Side-chain substitutions in an antibody Fv directed at ThiS

The target is the sulfur carrier protein ThiS from Anaerovibrio: MEGCAVIINGVQEAAEGKSVAQVLQEKGIDLSNVAVERNGEIVPKRQYDSVILTAEDRLEIVSFVGGG

The starting design is an antibody Fv: VH: EVQLVESGGGLVQPGGSLRLSCAASGFTLSRFKMNWVRQAPGKGLEWVGQIGYEVLGGTTHYAESVKGRFTISRDDSKNSLYLQMNSLKTEDTAVYYCARLHGTGPESAYWGQGTTVTVSS VL: DIVMTQTPLSLSVTPGQPASISCKSSQSIKDIHGYTLLNWVLQKPGQSPQRLIYEVSKRDSGVPDRFSGSGSGTDFTLKISRVEAEDVGVYYCMQLLDISTFGQGTKLEIK

A model of the two together, with the target as the first chain:
């Protein structure tokens, strides 16, 4: 089985089996300044630790600028 | 079970206003972009507009044919989507559908039953 | 707006025979990450529309494998390998960028 990728912001990555929180941590992304869309649905921040990525999942990670 | 139920349709004169509602059940509306689509009698589907996630600013987009006259809003606390239609024209006569169109997985798109708007003098 | 052009606009098919519907966009419909958000939607007589195919070629849940989507760039195709009576209705392609658009629809009838 090839390591089927999760697609993150259009880029294939070996993230199957990782949580959303793990992905954000590995990318050095501050959880307080982000929104994550998975397969066309916003992932609530309370679920970042429990949503486990599967092959061919699509994440769109949006960082806020100027946050406030 | 996912359901989208539109209401508020009716007969209105040209130049008038009407507000449509869409009640969502079986899913959390705030997690999705939402759309209005219409279908004039005997015609094809026409996308009306979209409202994005509130967490990302609730950005709206509209078809050119309705821009400036129609406003989409959402009230995520009521799990409801709205379409305010002003300056109505006879060509706005259609069945209006509330739709969850975006989704990259199976079972991720849903349409309501539609509500009918008739613009006639 | 991106114009989606379907051909043919009407199609009459003997049951068991294949059908093919073309959809052409006036410009690229790839988003900023390279995804092609091209869907096929069916509206059966008297019913609300329902999605059949998403992202060019992926079947929605419950859609029979006789339906297949393909294409790239600006040219897309929906094929039905063996048309059945339950397949009658109007088929639409649509693109799902921020300003979304439908094709004109293709009415499928049984001959």
């Amino acid at each position: 089985m090839e390591g089927c990728a999760v697609i993150i912001n259009g880029v294939q990555e070996a993230a199957e089996g990782k949580s959303v929180a793990q992905v954000l941590q590995e990318k050095g992304i501050d959880l307080s300044n982000v929104a994550v869309e998975r397969n066309g649905e916003i992932v609530p921040k309370r679920q970042y630790d429990s949503v486990i990525l599967t092959a061919e999942d699509r994440l769109e990670i949006v960082s806020f600028v100027g946050g406030g | 079970e996912v359901q989208l139920v539109e209401s508020g349709g009716g007969l209105v004169q040209p130049g008038g206003s009407l507000r449509l509602s869409c009640a969502a059940s079986g899913f959390t509306l705030s997690r999705f972009k939402m759309n209005w689509v219409r279908q004039a009698p005997g015609k094809g589907l026409e996308w009306v507009g979209q409202i994005g996630y509130e967490v990302l600013g609730g950005t709206t987009h509209y078809a050119e044919s309705v821009k400036g006259r129609f406003t989409i809003s959402r009230d995520d606390s009521k799990n409801s989507l709205y379409l305010q239609m002003n300056s109505l024209k006879t060509e706005d006569t259609a069945v209006y559908y509330c739709a969850r169109l975006h989704g990259t997985g199976p079972e991720s798109a849903y349409w309501g039953q539609g509500t009918t708007v008739t613009v006639s003098s | 707006d991106i114009v989606m052009t379907q051909t043919p606009l009407s199609l009459s098919v003997t049951p068991g025979q294949p059908a093919s519907i073309s959809c052409k966009s006036s410009q690229s419909i790839k988003d900023i990450h390279g995804y092609t958000l091209l869907n096929w939607v069916l509206q059966k007589p008297g019913q609300s529309p329902q999605r059949l195919i998403y992202e060019v070629s992926k079947r929605d849940s419950g859609v029979p494998d006789r339906f297949s989507g393909s294409g790239s760039g600006t040219d897309f195709t929906l094929k039905i390998s063996r048309v059945e009576a339950e397949d009658v209705g109007v088929y639409y392609c649509m693109q799902l960028l921020d300003i979304s658009t439908f094709g004109q629809g293709t009415k499928l009838e049984i001959k």

All structures and binding effects described here are computed, not measured. Binder residues carry the prefix HC (heavy chain) or LC (light chain), and numbering runs sequentially along each chain.

The heavy chain sits against a target loop running through Asn39, Gly40, Glu41 and Ile42. HC Arg31 and HC Thr104 form backbone hydrogen bonds with this loop, HC Phe32 and HC Tyr53 pack against it, and HC Leu56 covers a hydrophobic patch nearby. From the light chain, LC His33 meets the target loop at Asn9 and Gly10, while LC Tyr35 and LC Glu55 contact target Arg58. Each mutant is made from, and compared with, the best design so far, called the incumbent.

1. LC p.Tyr35Arg replaces a CDR-L1 tyrosine that packs against target Ile7 and Arg58 and hydrogen-bonds to the latter. Predicted engagement of the target wanes sharply. The mutant cannot be placed reliably, but a positive charge beside target Arg58 is plausibly a poor exchange for an aromatic ring.

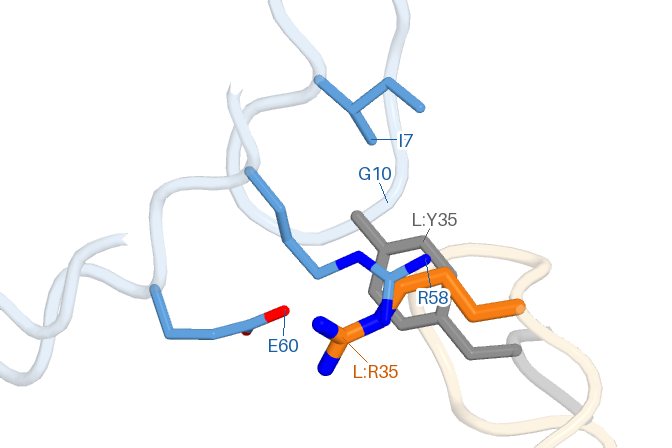
LC p.Tyr35Arg is laid onto the incumbent's pose, with the old side chain gray, the new one orange and target Ile7, Gly10, Arg58 and Glu60 blue. Each close-up shows one of several predicted models, with close polar atoms joined by dashes; the discussion ignores those that don't recur across predictions.

2. HC p.Leu56Val shortens the CDR-H2 side chain that rests on target Ala35, Val62 and Phe64. The computed outcome is a less stable complex. The new contacts are uncertain, though valine, which branches closer to the backbone, probably cannot reach across the patch.

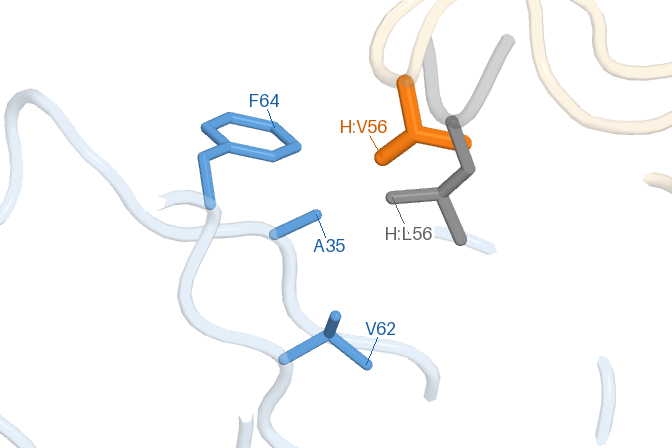
HC p.Leu56Val is shown with target Ala35, Val62 and Phe64.

3. HC p.Gly105Ser adds a small side chain in CDR-H3, where glycine makes no steady target contact. The change is predicted to enhance affinity, and this mutant becomes the incumbent. The serine packs against target Asn39, while HC Thr104 loses a side-chain hydrogen bond to that residue and LC His33 stops packing against target Glu60. The added contact, perhaps with a stiffer loop, appears to outweigh these losses.

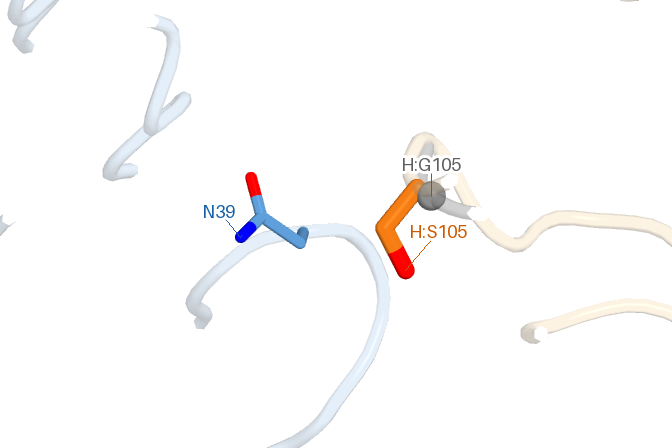
HC p.Gly105Ser is shown beside target Asn39.

4. LC p.His33Phe alters a CDR-L1 histidine that lies against target Asn9 and Gly10 and hydrogen-bonds to the target's Asn9 backbone and Glu60. Modelled binding is weaker than the incumbent's. Phenylalanine touches target Asn9 and Glu60 but cannot supply the hydrogen bonds, a likely cause of the decline. In addition, LC Asp31 comes near the like-charged target Glu60, and LC Tyr35 leaves target Ile7.

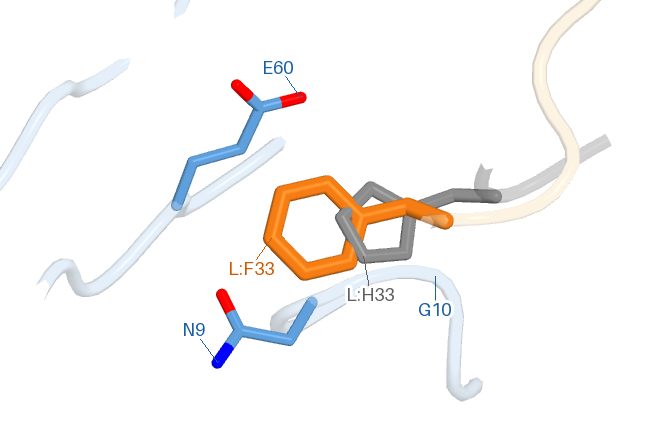
LC p.His33Phe is shown with target Asn9, Gly10 and Glu60.

5. HC p.Tyr53Trp enlarges a CDR-H2 ring that packs against target Glu37 and Ile42, with hydrogen bonds to the target's Glu37 and Gly40 backbone. Predicted affinity worsens. Tryptophan keeps these contacts except the hydrogen bond to Glu37. That loss need not be the cause, since the bulkier ring may simply fit less comfortably.

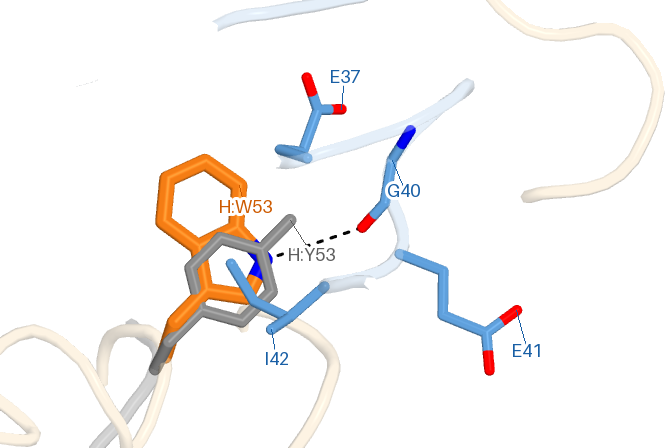
HC p.Tyr53Trp is shown with target Glu37, Gly40, Glu41 and Ile42.

6. LC p.His33Leu puts an aliphatic side chain in place of the histidine that meets target Asn9, Gly10 and Glu60. Once it is made, the modelled interaction is severely undermined. No dependable pose emerges. Leucine has neither a flat ring nor polar side-chain atoms, and this site probably uses both.

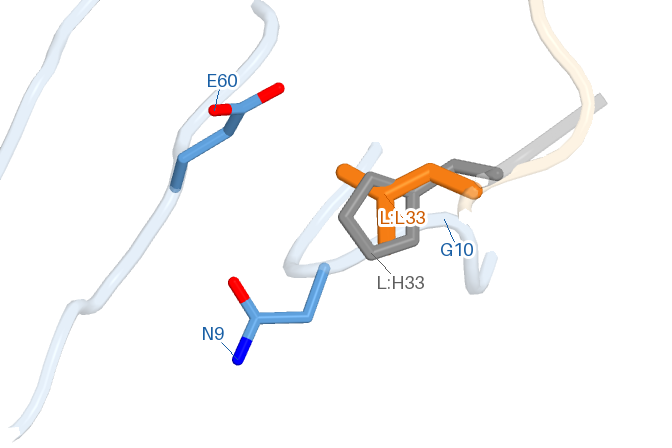
LC p.His33Leu is shown with target Asn9, Gly10 and Glu60.

7. LC p.Tyr35Asp substitutes a short acid for the ring, which in this incumbent rests on target Ile7, Gly10 and Arg58. Computed engagement falls steeply, and the binding geometry is unresolved. A charge complementary to target Arg58 apparently cannot make up for the lost packing.

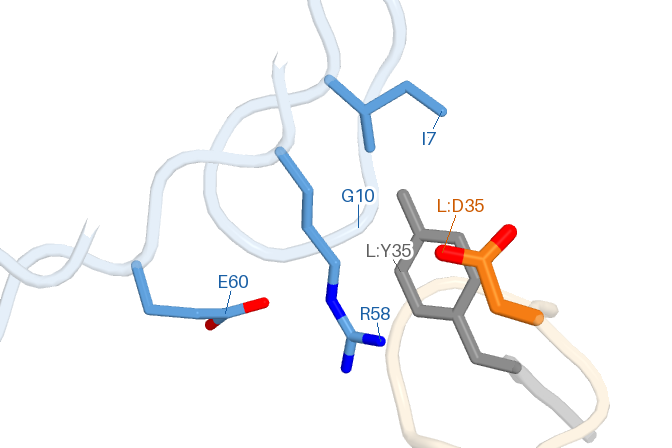
LC p.Tyr35Asp is laid onto the incumbent's pose near target Ile7, Gly10, Arg58 and Glu60.

8. HC p.Leu56Tyr brings an aromatic ring to the leucine's place on target Ala35, Val62 and Phe64. The predicted outcome is a strongly destabilized complex. No trustworthy arrangement is found, perhaps because tyrosine is too long and rigid for the patch.

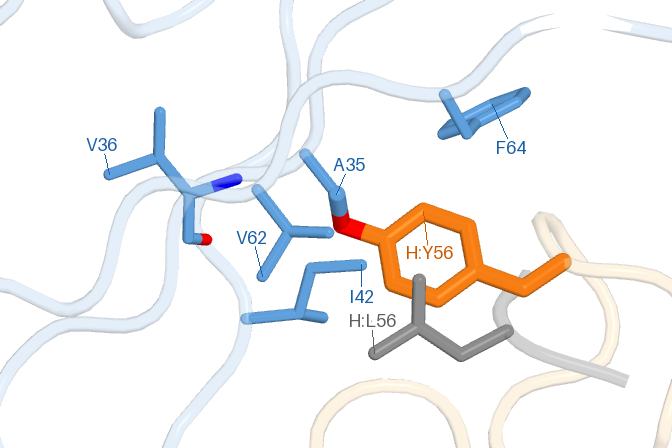
HC p.Leu56Tyr is shown with target Ala35, Val36, Ile42, Val62 and Phe64.

9. HC p.Phe32Arg places a positive charge in CDR-H1, where phenylalanine leans on target Glu41. The change is computed to be about affinity-neutral, and the incumbent stays. The arginine forms a salt bridge with target Glu41, packs against it and Gly40, and hydrogen-bonds to the target's Asn39 backbone. HC Arg31 and HC His102 gain packing against target Ile42 and Gly40, respectively. However, HC Arg31 loses its own bridge to Glu41, so the mutant may largely trade one ion pair for another.

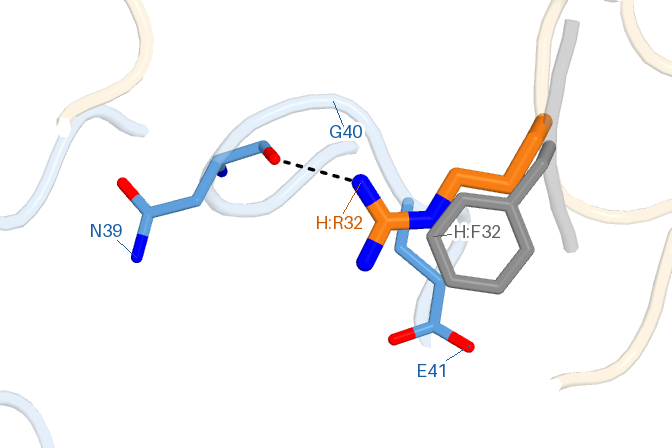
HC p.Phe32Arg is shown with target Asn39, Gly40 and Glu41.

10. HC p.Leu56Ala trims the side chain on target Ala35, Val62 and Phe64 to a methyl group. Binding is predicted to be far weaker than the incumbent's. The pose is uncertain, but alanine presumably leaves much of the hydrophobic patch uncovered.

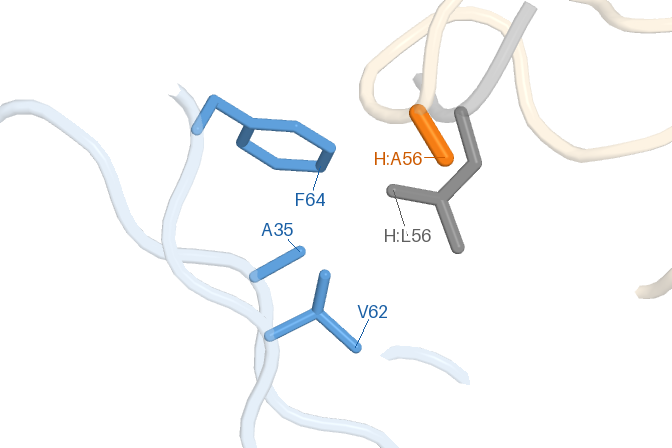
HC p.Leu56Ala is shown with target Ala35, Val62 and Phe64.

11. LC p.Glu55Asn neutralizes the CDR-L2 residue that forms a salt bridge with target Arg58. Predicted affinity is roughly maintained, and the substitution is not carried forward. Asparagine makes no lasting target contact, while HC Tyr53 gains packing against target Gly40. The bridge seems to contribute little, as is common for ion pairs that compete with water.

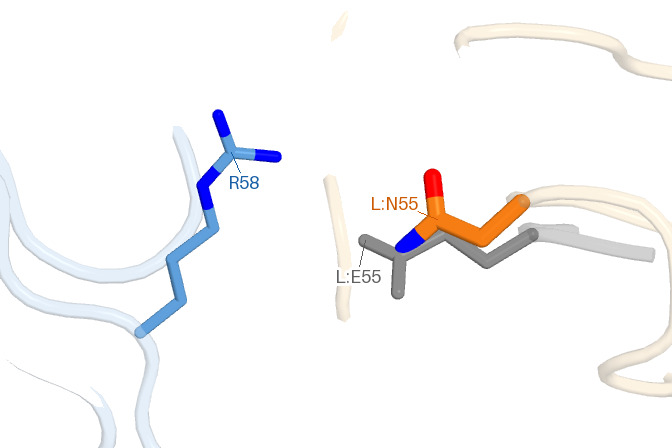
LC p.Glu55Asn is shown beside target Arg58.

12. LC p.Tyr35Arg recurs, now alongside HC Ser105, replacing the ring on target Ile7, Gly10 and Arg58. With it in place, the computed interaction is greatly weakened. Again there is no reliable pose, and lost ring packing, possibly compounded by charge repulsion, remains the likely reason.

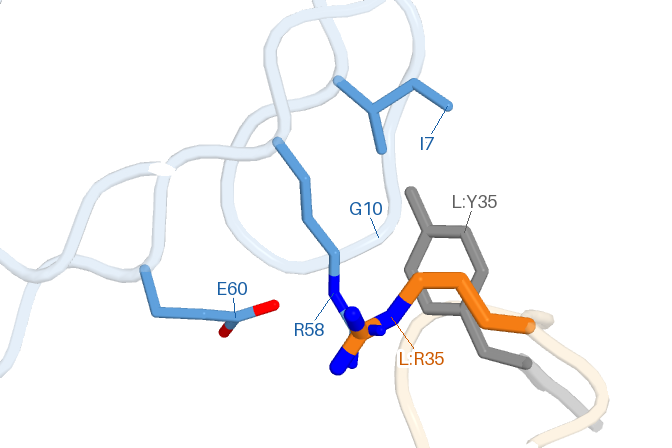
LC p.Tyr35Arg is laid onto the incumbent's pose near target Ile7, Gly10, Arg58 and Glu60.

13. HC p.Tyr53His puts a smaller ring where tyrosine contacts target Glu37, Ile42 and the Gly40 backbone. Predicted engagement intensifies, and this mutant becomes the incumbent. Histidine retains the packing and the hydrogen bond to Gly40. HC Arg31 and HC Leu56 both gain contact with target Ile42, although LC His33 loses target Gly10. Histidine, like tryptophan, lacks the hydrogen bond to target Glu37, so size probably separates them: a compact ring may let its neighbours settle closer.

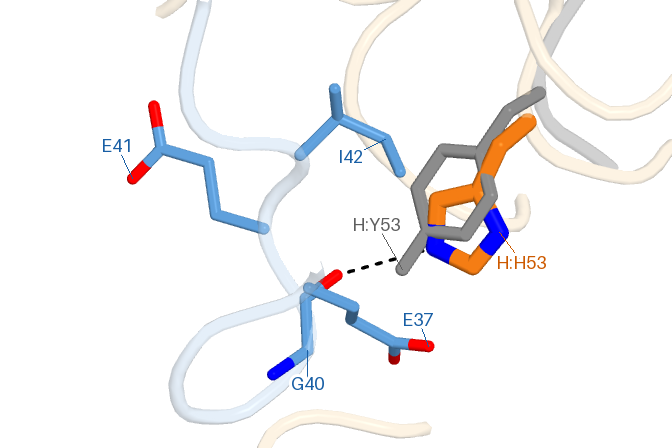
HC p.Tyr53His is shown with target Glu37, Gly40, Glu41 and Ile42.

14. HC p.Ser108Asp introduces an acid at a CDR-H3 position with no steady target contact. The modelled outcome is a much less stable complex. Aspartate only grazes target Asn39, so the contacts do not explain the result. An effect on the shape of CDR-H3 is one possibility.

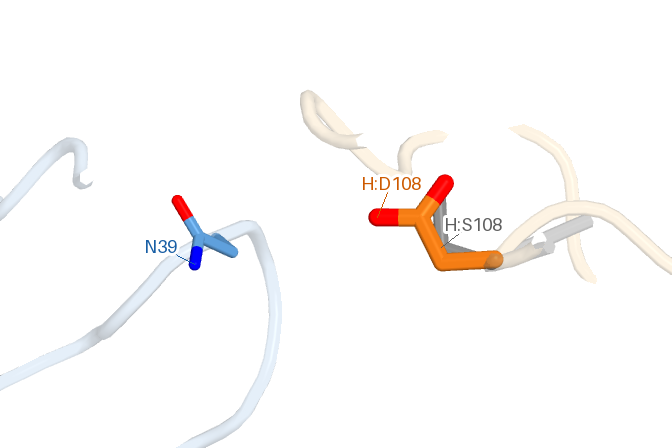
HC p.Ser108Asp is shown beside target Asn39.

15. LC p.His33Leu is made in the present incumbent, whose histidine packs against and hydrogen-bonds to target Asn9 and Glu60. The change is predicted to reduce affinity greatly. The mutant has no well-defined placement, and the missing polar ring is again the probable cause.

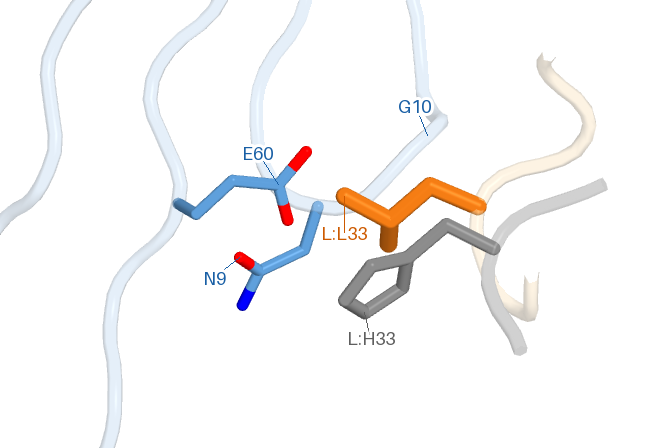
LC p.His33Leu is laid onto the incumbent's pose near target Asn9, Gly10 and Glu60.

16. LC p.Tyr35Glu exchanges the ring, now on target Ile7 and Arg58, for an acid longer than aspartate. Computed binding falls far below the incumbent's. The new contacts cannot be assigned, but extra reach seems not to help a charged group stand in for an aromatic face.

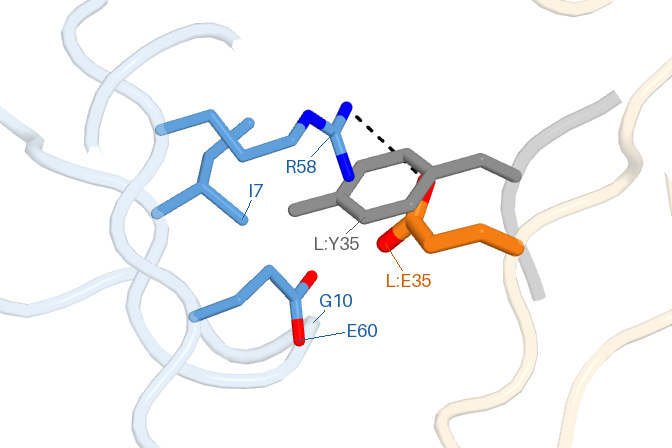
LC p.Tyr35Glu is shown with target Ile7, Gly10, Arg58 and Glu60.

17. LC p.Tyr35Phe removes the hydroxyl from the same ring on target Ile7 and Arg58. Once it is made, the predicted interaction is strengthened, and this mutant becomes the incumbent. Phenylalanine preserves the packing, and LC His33 regains target Gly10. The hydroxyl had already lost its starting hydrogen bond to target Arg58, so removing it may spare the cost of desolvating an unpaired polar group.

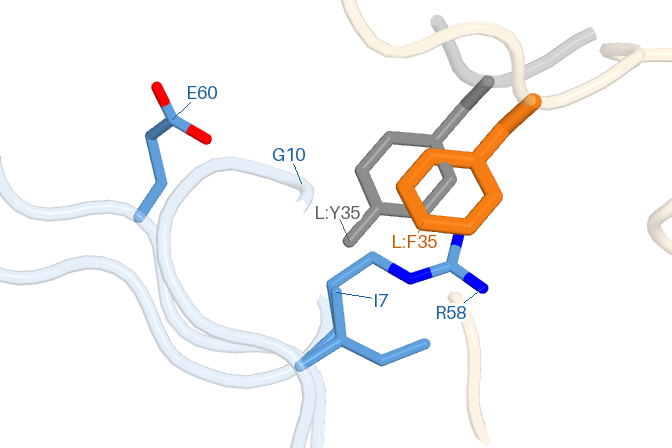
LC p.Tyr35Phe is shown with target Ile7, Gly10, Arg58 and Glu60.

18. LC p.His33Ser puts a small polar side chain in place of the ring that contacts target Asn9, Gly10 and Glu60. Modelled engagement drops sharply. Serine keeps the hydrogen bond to Glu60 but lets go of Asn9 and Gly10. Elsewhere, HC Val55 and HC Leu56 lose target Ala35 and Val62, respectively, while HC Thr104 picks up target Arg58 and LC Phe35 picks up target Gly10. The bond to Glu60 appears insufficient without a ring against the loop.

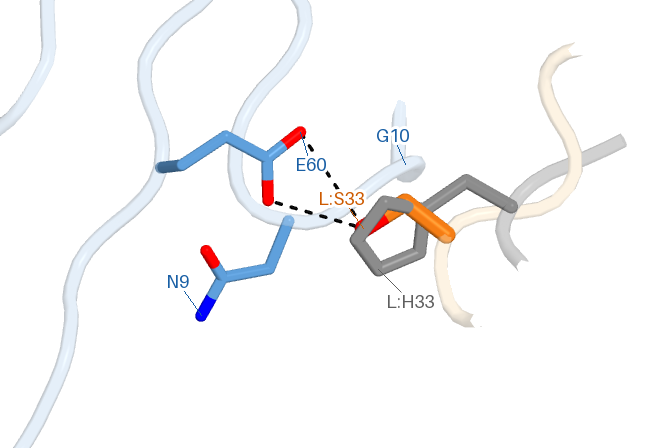
LC p.His33Ser is shown with target Asn9, Gly10 and Glu60.

The best design in the series is mutant 17, which carries HC p.Gly105Ser, HC p.Tyr53His and LC p.Tyr35Phe. Its interface is modelled with confidence, and its predicted binding is far better than that of the start.

Its sequence is: VH: EVQLVESGGGLVQPGGSLRLSCAASGFTLSRFKMNWVRQAPGKGLEWVGQIGHEVLGGTTHYAESVKGRFTISRDDSKNSLYLQMNSLKTEDTAVYYCARLHGTSPESAYWGQGTTVTVSS VL: DIVMTQTPLSLSVTPGQPASISCKSSQSIKDIHGFTLLNWVLQKPGQSPQRLIYEVSKRDSGVPDRFSGSGSGTDFTLKISRVEAEDVGVYYCMQLLDISTFGQGTKLEIK

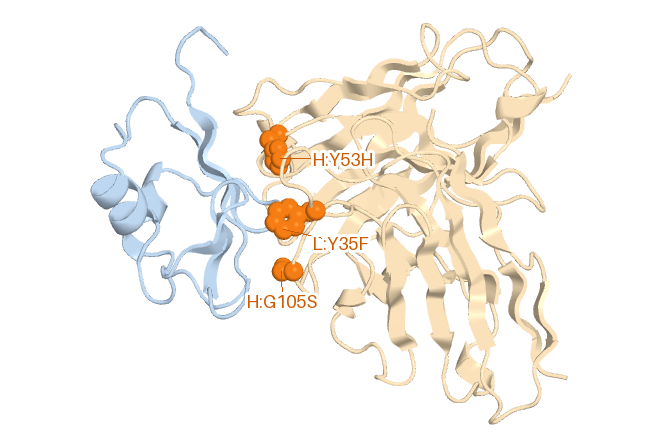
The whole final complex is shown with the target pale blue, the binder pale orange and the side chains that differ from the start as orange spheres.

Against this surface of ThiS, the predictions favor closely fitted rings and hydrophobic packing. The light chain does best with histidine at LC 33, which lies against target Asn9 and Gly10 and hydrogen-bonds to the target's Asn9 backbone and Glu60, and with phenylalanine at LC 35, against target Ile7 and Arg58. The heavy chain does best with leucine at HC 56 on the patch around target Val62 and Phe64, a compact hydrogen-bonding ring at HC 53 beside target Gly40 and Ile42, and serine at HC 105 against target Asn39. HC Arg31 and HC Thr104 supply backbone hydrogen bonds to the same target loop, although neither is varied here.

The predictions disfavor a charge of either sign at LC 35, loss of the ring or its polarity at LC 33, smaller side chains or tyrosine at HC 56, tryptophan at HC 53 and aspartate at HC 108. Moving the salt bridge to target Glu41, or removing the one to target Arg58, changes predicted binding little, which suggests that fit deserves attention before charge pairing.